The binder covers a sheet of strands on ribonuclease P protein component from Actinomycetota, along with neighboring helices rich in arginine and lysine. It is a 74-residue minibinder that meets this surface with two helices and the loop between them.

Target sequence: MAGPGEGNPSRPRRKRRRLSRSGEFDKVYREGKSHASRHLVVYSFPRTGDGEEPRLGISVGRKVGGAVDRNRVKRLLREAFWATVGELPTGYDFVIVARPAAGALAAEEGERGIATALAEVLEGAGLAGGAPS

Starting binder: PSPVFRSIMEFLSFLREEIEDDDMDLDEIEEAMFILDMLAENAEEAAESEEEREEYRARRRELIEMLEELRREQ

The predicted pose of the binder on its target:
Amino acid sequence: MAGPGEGNPSRPRRKRRRLSRSGEFDKVYREGKSHASRHLVVYSFPRTGDGEEPRLGISVGRKVGGAVDRNRVKRLLREAFWATVGELPTGYDFVIVARPAAGALAAEEGERGIATALAEVLEGAGLAGGAPS
Amino acid sequence: PSPVFRSIMEFLSFLREEIEDDDMDLDEIEEAMFILDMLAENAEEAAESEEEREEYRARRRELIEMLEELRREQ
Repeated sequence: MAGPGEGNPSRPRRKRRRLSRSGEFDKVYREGKSHASRHLVVYSFPRTGDGEEPRLGISVGRKVGGAVDRNRVKRLLREAFWATVGELPTGYDFVIVARPAAGALAAEEGERGIATALAEVLEGAGLAGGAPS
Repeated sequence: PSPVFRSIMEFLSFLREEIEDDDMDLDEIEEAMFILDMLAENAEEAAESEEEREEYRARRRELIEMLEELRREQ
């Protein structure tokens, strides 16, 4: 897993949007915070600079299941996050923690269930869908 | 303590429990180390006293040492 430099595990959308509309996003998220849902906890933390793509850390609690189950939840979360990263504020890093209920969610609803849970916790945190769409 | 600092310290408590169970694989260990590095600047800034900063630093150091020991055991 990469440090803060070039080893970003992310797949950023494009560098062309590096600074566009940054003034509006900067107003919304100047401090780090967290928000919890039944399945997930999301943390967001502002970075001191604004030139780098977001970093994503994922921690899956052991009560989610065995190693295979935890790896599946982590993979689904990573995929879901990067599918929606373009709607998140720039200049932040994120940590997602999967709570025990995420294991059953993944087993029962798979990729769709995890993506929905992620969208919901990000919206609850005020990070996604900040403008109604 | 600030809400951000409290949230970070809660994550550190969660991580300690994960490490103590000794069930983390190498990928999980490396991810935890990455997250600890990511959180450092925010924890330092969110702490409201030097006492809180020193508590954070002590816990972070301990967690890194525990993760390194787990990594050596892989």

All structures and binding outcomes here come from computed models of the complex, not from measurements. Each trial alters the parent, the best design so far. Swaps are always in the binder, and the partners a binder residue touches are always the target's.

## Trial 1: Phe34Ile

Phe34, in the binder's second helix, rests against the target's Arg55 and Gly57. Is Phe34Ile predicted to weaken the interaction?

Prediction: Yes, it weakens, and the parent stays. Ile34 finds no lasting contact and the binder shifts, suggesting that the shorter, branched side chain lacks the ring's reach.

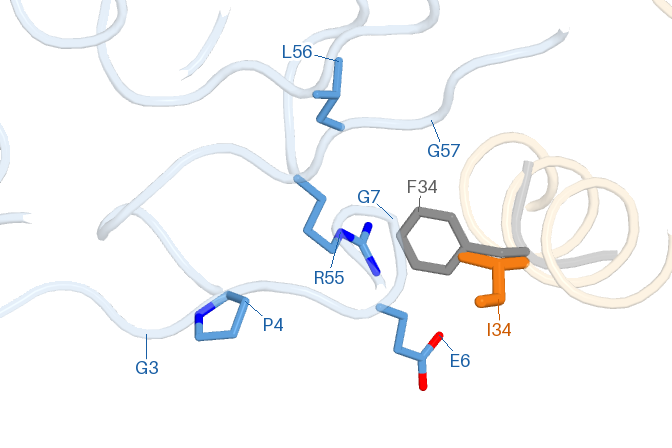
Phe34Ile near target Arg55 and Gly57, with the old side chain gray, the new one orange and target residues blue. Throughout, dashed lines are the polar contacts of just the one model drawn; the text follows the consensus of the predictions, so the two can differ.

## Trial 2: Ile35Glu/Met38Val

In helix 2, Ile35 lies against target Gly57 and Val95, and Met38 against Arg55 and Asp93. Gain, loss or no change from Ile35Glu/Met38Val?

Prediction: A large loss. Glu35 adds hydrogen bonds to Ile58 and Ser59, but Val38 loses Arg55 and the binder moves. Burying a charge may cost more than those bonds repay, though either swap could be responsible.

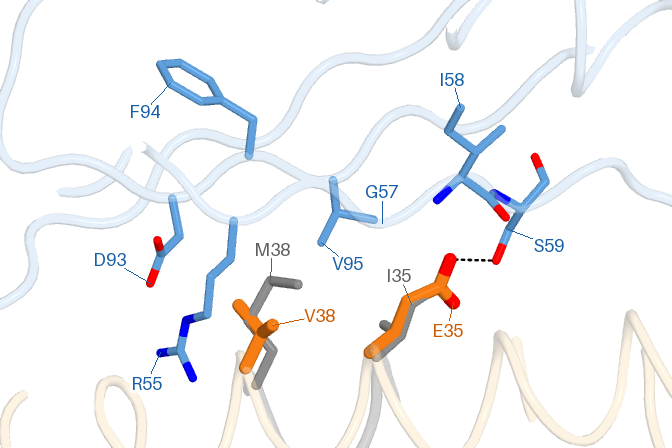
Ile35Glu/Met38Val with target Arg55, Gly57, Ser59, Asp93 and Val95.

## Trial 3: Glu18Tyr

Glu18, in helix 1, touches target Gly61 and holds Arg62 by a salt bridge and a hydrogen bond to its backbone. Would Glu18Tyr be expected to bind weaker than the parent, or stronger?

Prediction: Much weaker, most likely. Tyr18 only grazes the target, and the displaced binder loses the hydrogen bond from its Asp23 backbone to Arg70. A bulky neutral ring seems a poor substitute for the acid.

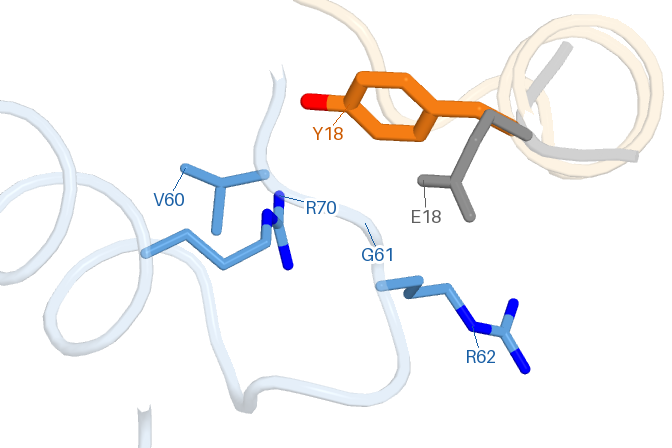
Glu18Tyr with target Val60, Gly61, Arg62 and Arg70.

## Trial 4: Glu28Lys

Glu28, in helix 2, forms a salt bridge with target Arg70. Does Glu28Lys weaken the modelled interaction?

Prediction: Yes, it does. The bridge disappears, the binder repositions, and Lys28 merely brushes Val60, Gly61 and Arg62. The nearby arginines probably repel the new positive charge.

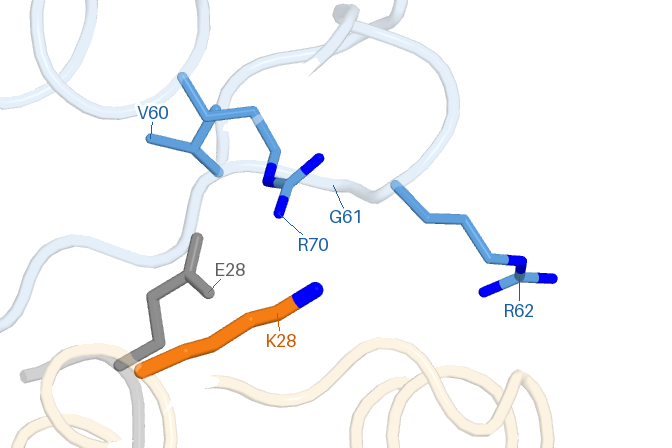
Glu28Lys beside target Arg62 and Arg70.

## Trial 5: Ile8Phe/Phe34Ser

Ile8, in helix 1, contacts target Phe45, while Phe34 covers Arg55 and Gly57. Gain, loss or no change from Ile8Phe/Phe34Ser?

Prediction: Loss. Phe8 still meets Phe45 as the binder shifts, but Ser34 has no stable partner. The echo of trial 1 points to the missing ring at position 34, without clearing Ile8Phe.

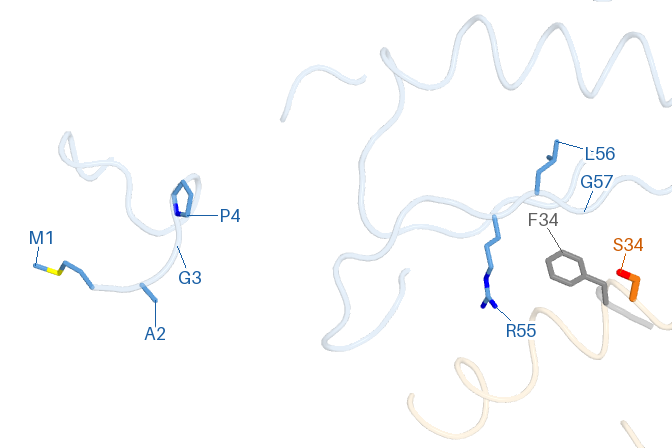
Phe34Ser near target Arg55, Leu56 and Gly57.

## Trial 6: Glu31Ile/Leu39Val

In helix 2, Glu31 forms salt bridges with target Lys74 and Arg78 and hydrogen-bonds to the Ile58 backbone, while Leu39 touches Phe45. Should Glu31Ile/Leu39Val give weaker or stronger predicted binding?

Prediction: Far weaker, most likely. The binder can no longer be placed reliably, so its new contacts are unknown. Losing the acid's polar network is a plausible cause, although Leu39Val may contribute.

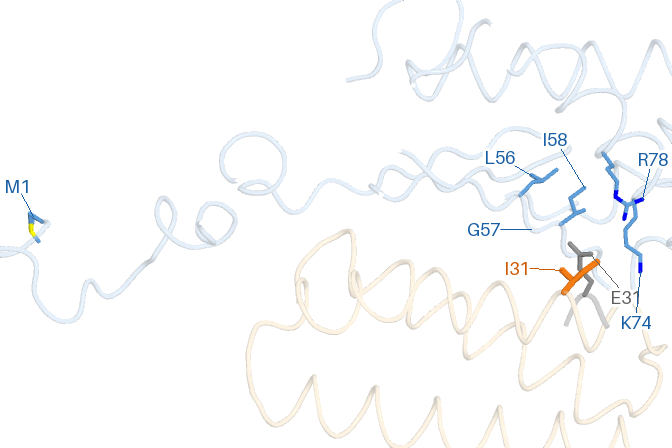
Glu31Ile with target Ile58, Lys74 and Arg78.

## Trial 7: Glu31Phe

Here Glu31, the binder's link to Ile58, Lys74 and Arg78, changes alone. Is Glu31Phe expected to weaken the interaction?

Prediction: Yes, severely. Again no trustworthy arrangement emerges, so a swap at this position suffices to upset the model. The likely reason is that phenylalanine supplies neither the charge nor the hydrogen bond.

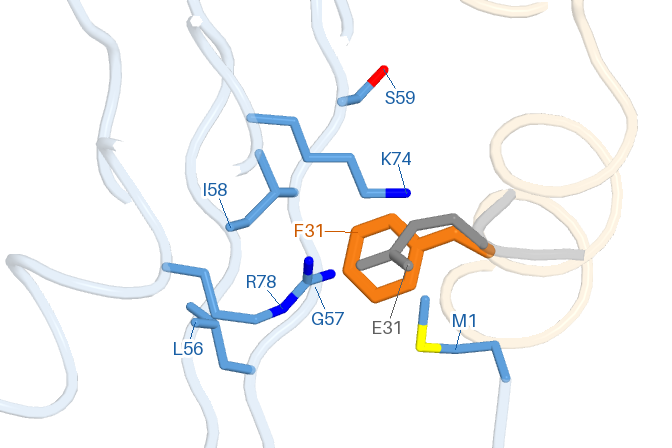
Glu31Phe laid onto the parent's pose, near target Ile58, Lys74 and Arg78.

## Trial 8: Asp25Thr/Asp37Asn

Neither Asp25 in the binder's loop nor Asp37 in helix 2 touches the target consistently. Gain, loss or no change from Asp25Thr/Asp37Asn?

Prediction: Gain, and both swaps enter the parent. Thr25 just skims Ala67 and Arg70, and Asn37 still lacks a steady partner. Two negative charges are gone, but the contacts neither explain the gain nor assign it to one swap.

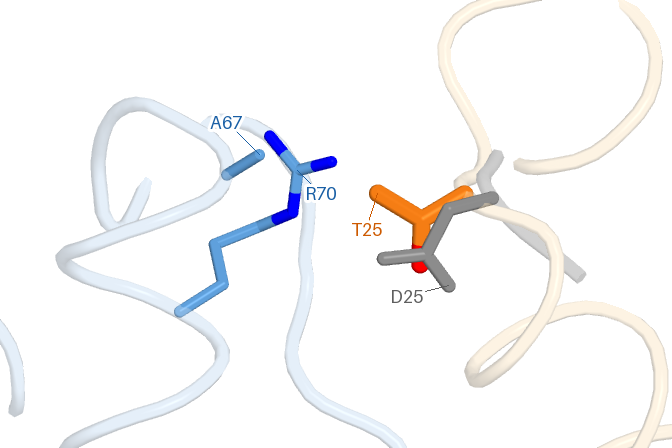
Asp25Thr near target Ala67 and Arg70.

## Trial 9: Ile8Met

Ile8 of helix 1 leans on target Phe45. Would Ile8Met be expected to bind weaker than the new parent, or stronger?

Prediction: Probably neither; the two are roughly equal, and Ile8 stays. Met8 also reaches Phe45, so a flexible hydrophobic chain apparently does the same job.

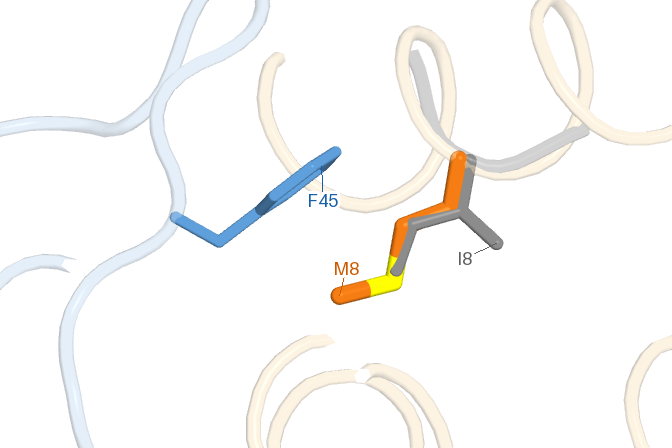
Ile8Met beside target Phe45.

## Trial 10: Ile8Leu

Leucine moves the branch point of the binder side chain at position 8, which meets Phe45. Does Ile8Leu weaken the computed interaction?

Prediction: No, it is essentially unaffected, and the parent stands. Leu8 keeps the contact, suggesting that hydrophobic character matters more here than exact shape.

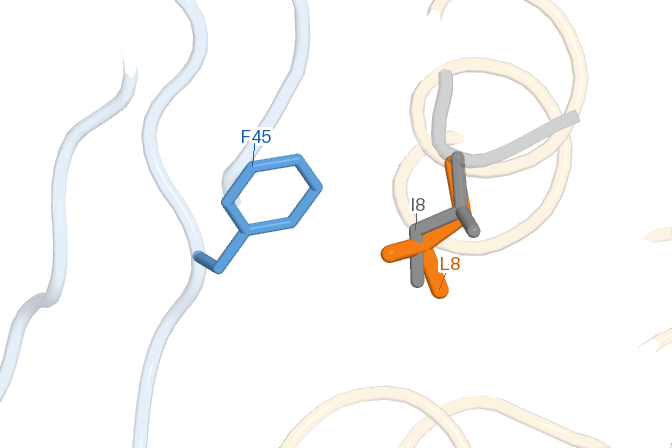
Ile8Leu beside target Phe45.

## Trial 11: Val4Ala

Val4, early in helix 1, touches target Gly32 in this parent. Gain, loss or no change from Val4Ala?

Prediction: No change, so Val4 remains. Ala4 still contacts Gly32, and valine's extra bulk seems to add little.

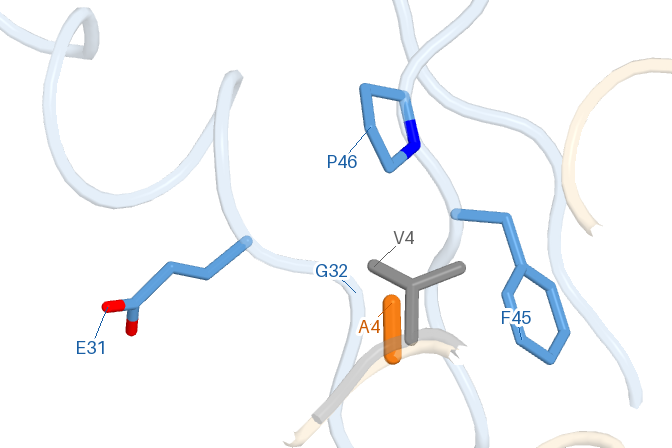
Val4Ala with target Gly32, Phe45 and Pro46.

## Trial 12: Asn42His

Asn42, in helix 2, hydrogen-bonds to the backbone of target Pro46. Would Asn42His make predicted binding weaker or stronger?

Prediction: Stronger, most likely, and the swap is carried forward. His42 keeps that bond, adds one to Asp93, and nestles against Phe45 and Arg47. The binder's Glu41 also gains a salt bridge to Arg55. Histidine probably suits this mixed site because its ring offers both a flat packing face and hydrogen-bonding nitrogens.

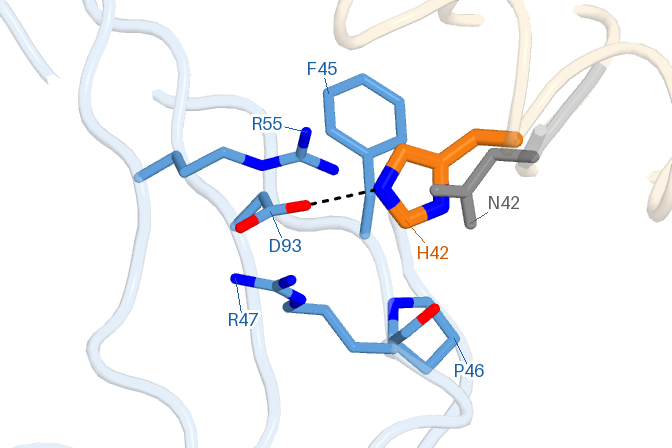
Asn42His with target Phe45, Pro46, Arg47, Arg55 and Asp93.

## Trial 13: Asp27Ser

Asp27, in helix 2, makes a salt bridge with target Lys74. Is Asp27Ser predicted to weaken the interaction?

Prediction: No, it holds about level, and the swap is not adopted. Ser27 hydrogen-bonds to Lys74 instead, which may suffice while the binder's Glu31 still pairs with that charge.

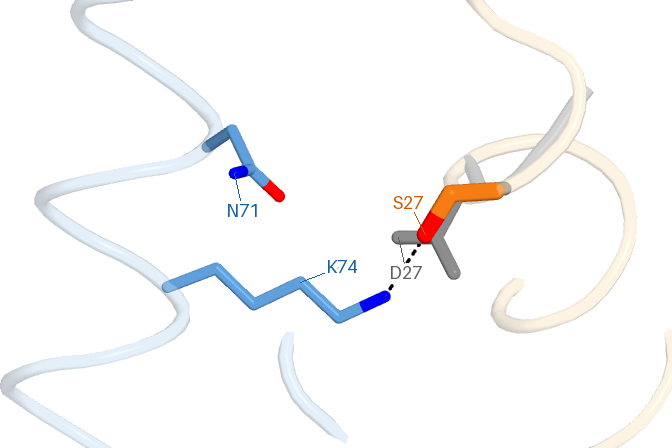
Asp27Ser near target Asn71 and Lys74.

## Trial 14: Phe11Gln/Glu31Asn

Phe11, in helix 1, sits among target Tyr43, Ser59, Val95 and Val97, while Glu31 engages Ile58, Lys74 and Arg78. Gain, loss or no change from Phe11Gln/Glu31Asn?

Prediction: Loss. Gln11 retains only Tyr43. Asn31 keeps the Ile58 hydrogen bond and touches Lys74, but forms no salt bridges. Reduced packing and lost charge could each be to blame.

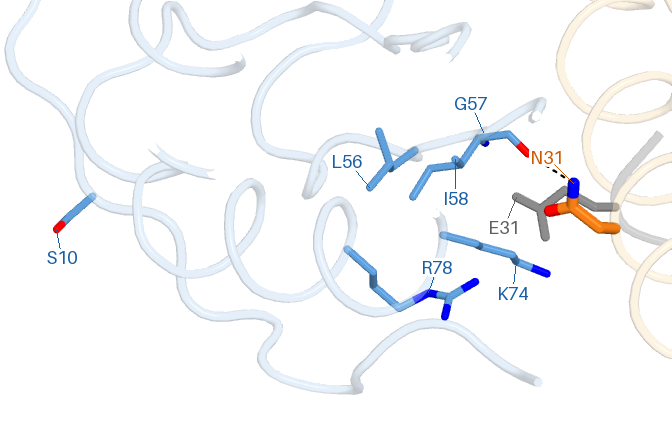
Glu31Asn with target Ile58, Lys74 and Arg78.

## Trial 15: Ser7Asp/Ile35Arg

Ser7, in helix 1, touches target Tyr43, and Ile35 covers Gly57 and Val95. Would Ser7Asp/Ile35Arg be expected to bind weaker than the parent, or stronger?

Prediction: Much weaker, most likely. Asp7 stays on Tyr43, but Arg35 loses Val95 and the binder shifts. Together with trial 2, this suggests that position 35 tolerates neither charge, though it changes alone in neither trial.

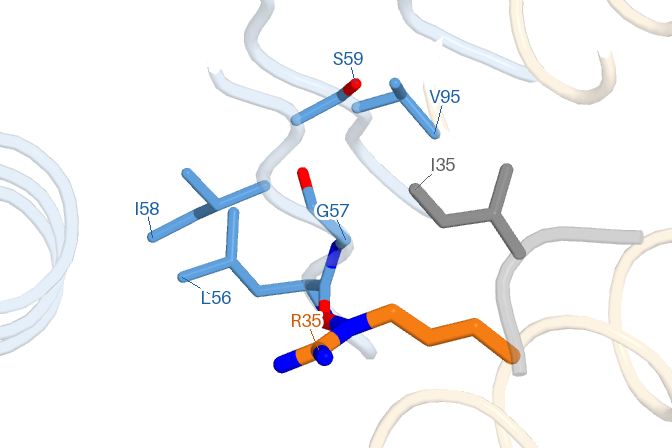
Ile35Arg with target Gly57, Ser59 and Val95.

## Trial 16: Glu18Asp/Asp21Gln

Glu18 and Asp21, in helix 1, both form salt bridges with target Arg62. Does Glu18Asp/Asp21Gln weaken the modelled interaction?

Prediction: No, it is about the same, and the parent is kept. Asp18 loses the backbone hydrogen bond but preserves its bridge, Gln21 still touches Arg62, and the binder's Asp23 gains a bridge to it. Unlike tyrosine, aspartate retains the charge at position 18, which may explain the tolerance.

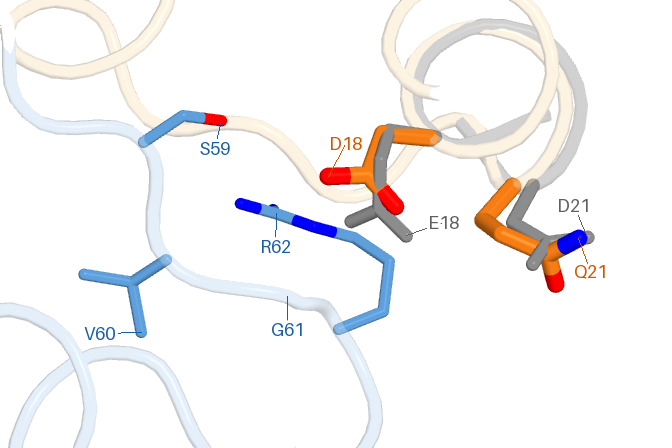
Glu18Asp/Asp21Gln near target Gly61 and Arg62.

## Trial 17: Asp23Ser/Glu45Gln

The binder's loop residue Asp23 holds target Arg70 through a salt bridge and its own backbone, while Glu45 in helix 2 hardly reaches Thr48. Gain, loss or no change from Asp23Ser/Glu45Gln?

Prediction: No change, and neither swap is kept. Ser23 retains only the backbone hydrogen bond, while Gln45 settles against Thr48 and hydrogen-bonds to it. The effects may cancel, or both may be small.

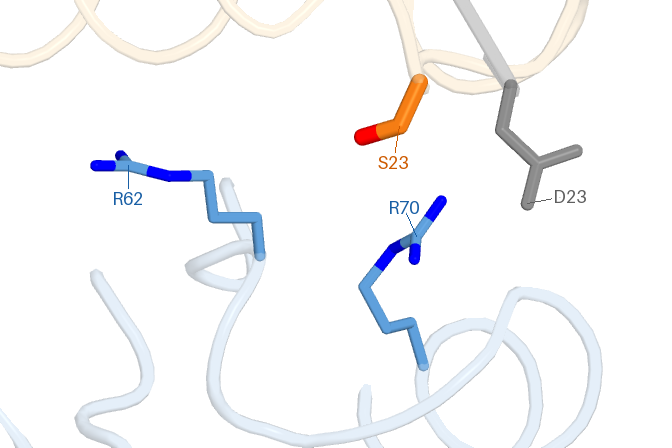
Asp23Ser near target Arg62 and Arg70.

## The resulting design

The best design carries Asp25Thr/Asp37Asn/Asn42His and is predicted to bind far better than the starting binder.

Final binder: PSPVFRSIMEFLSFLREEIEDDDMTLDEIEEAMFILNMLAEHAEEAAESEEEREEYRARRRELIEMLEELRREQ

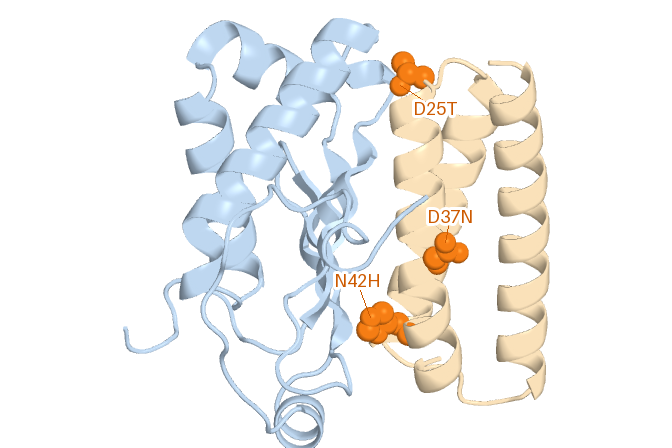
The whole final complex, with the target pale blue, the binder pale orange and side chains that differ from the start as orange spheres.

The predictions favor acids facing the target's basic helices: above all the binder's Glu31 against Lys74 and Arg78, along with glutamate or aspartate at 18 for Arg62, and Glu28 for Arg70. Binder positions 21, 23 and 27 accept neutral polar residues in the combinations tried.

Over the sheet, they favor an aromatic ring at binder position 34 and, on the less direct evidence of paired swaps, hydrophobic Phe11 and Ile35. Histidine at 42 adds packing and hydrogen bonding, while position 8 accepts isoleucine, leucine or methionine, and position 4 can shrink to alanine. Thr25 and Asn37 are favored as a pair, for unclear reasons.

The changes the models disfavor in the binder are a hydrophobic residue at 31, tyrosine at 18, a positive charge at 28, a smaller side chain at 34 and, probably, either charge at 35.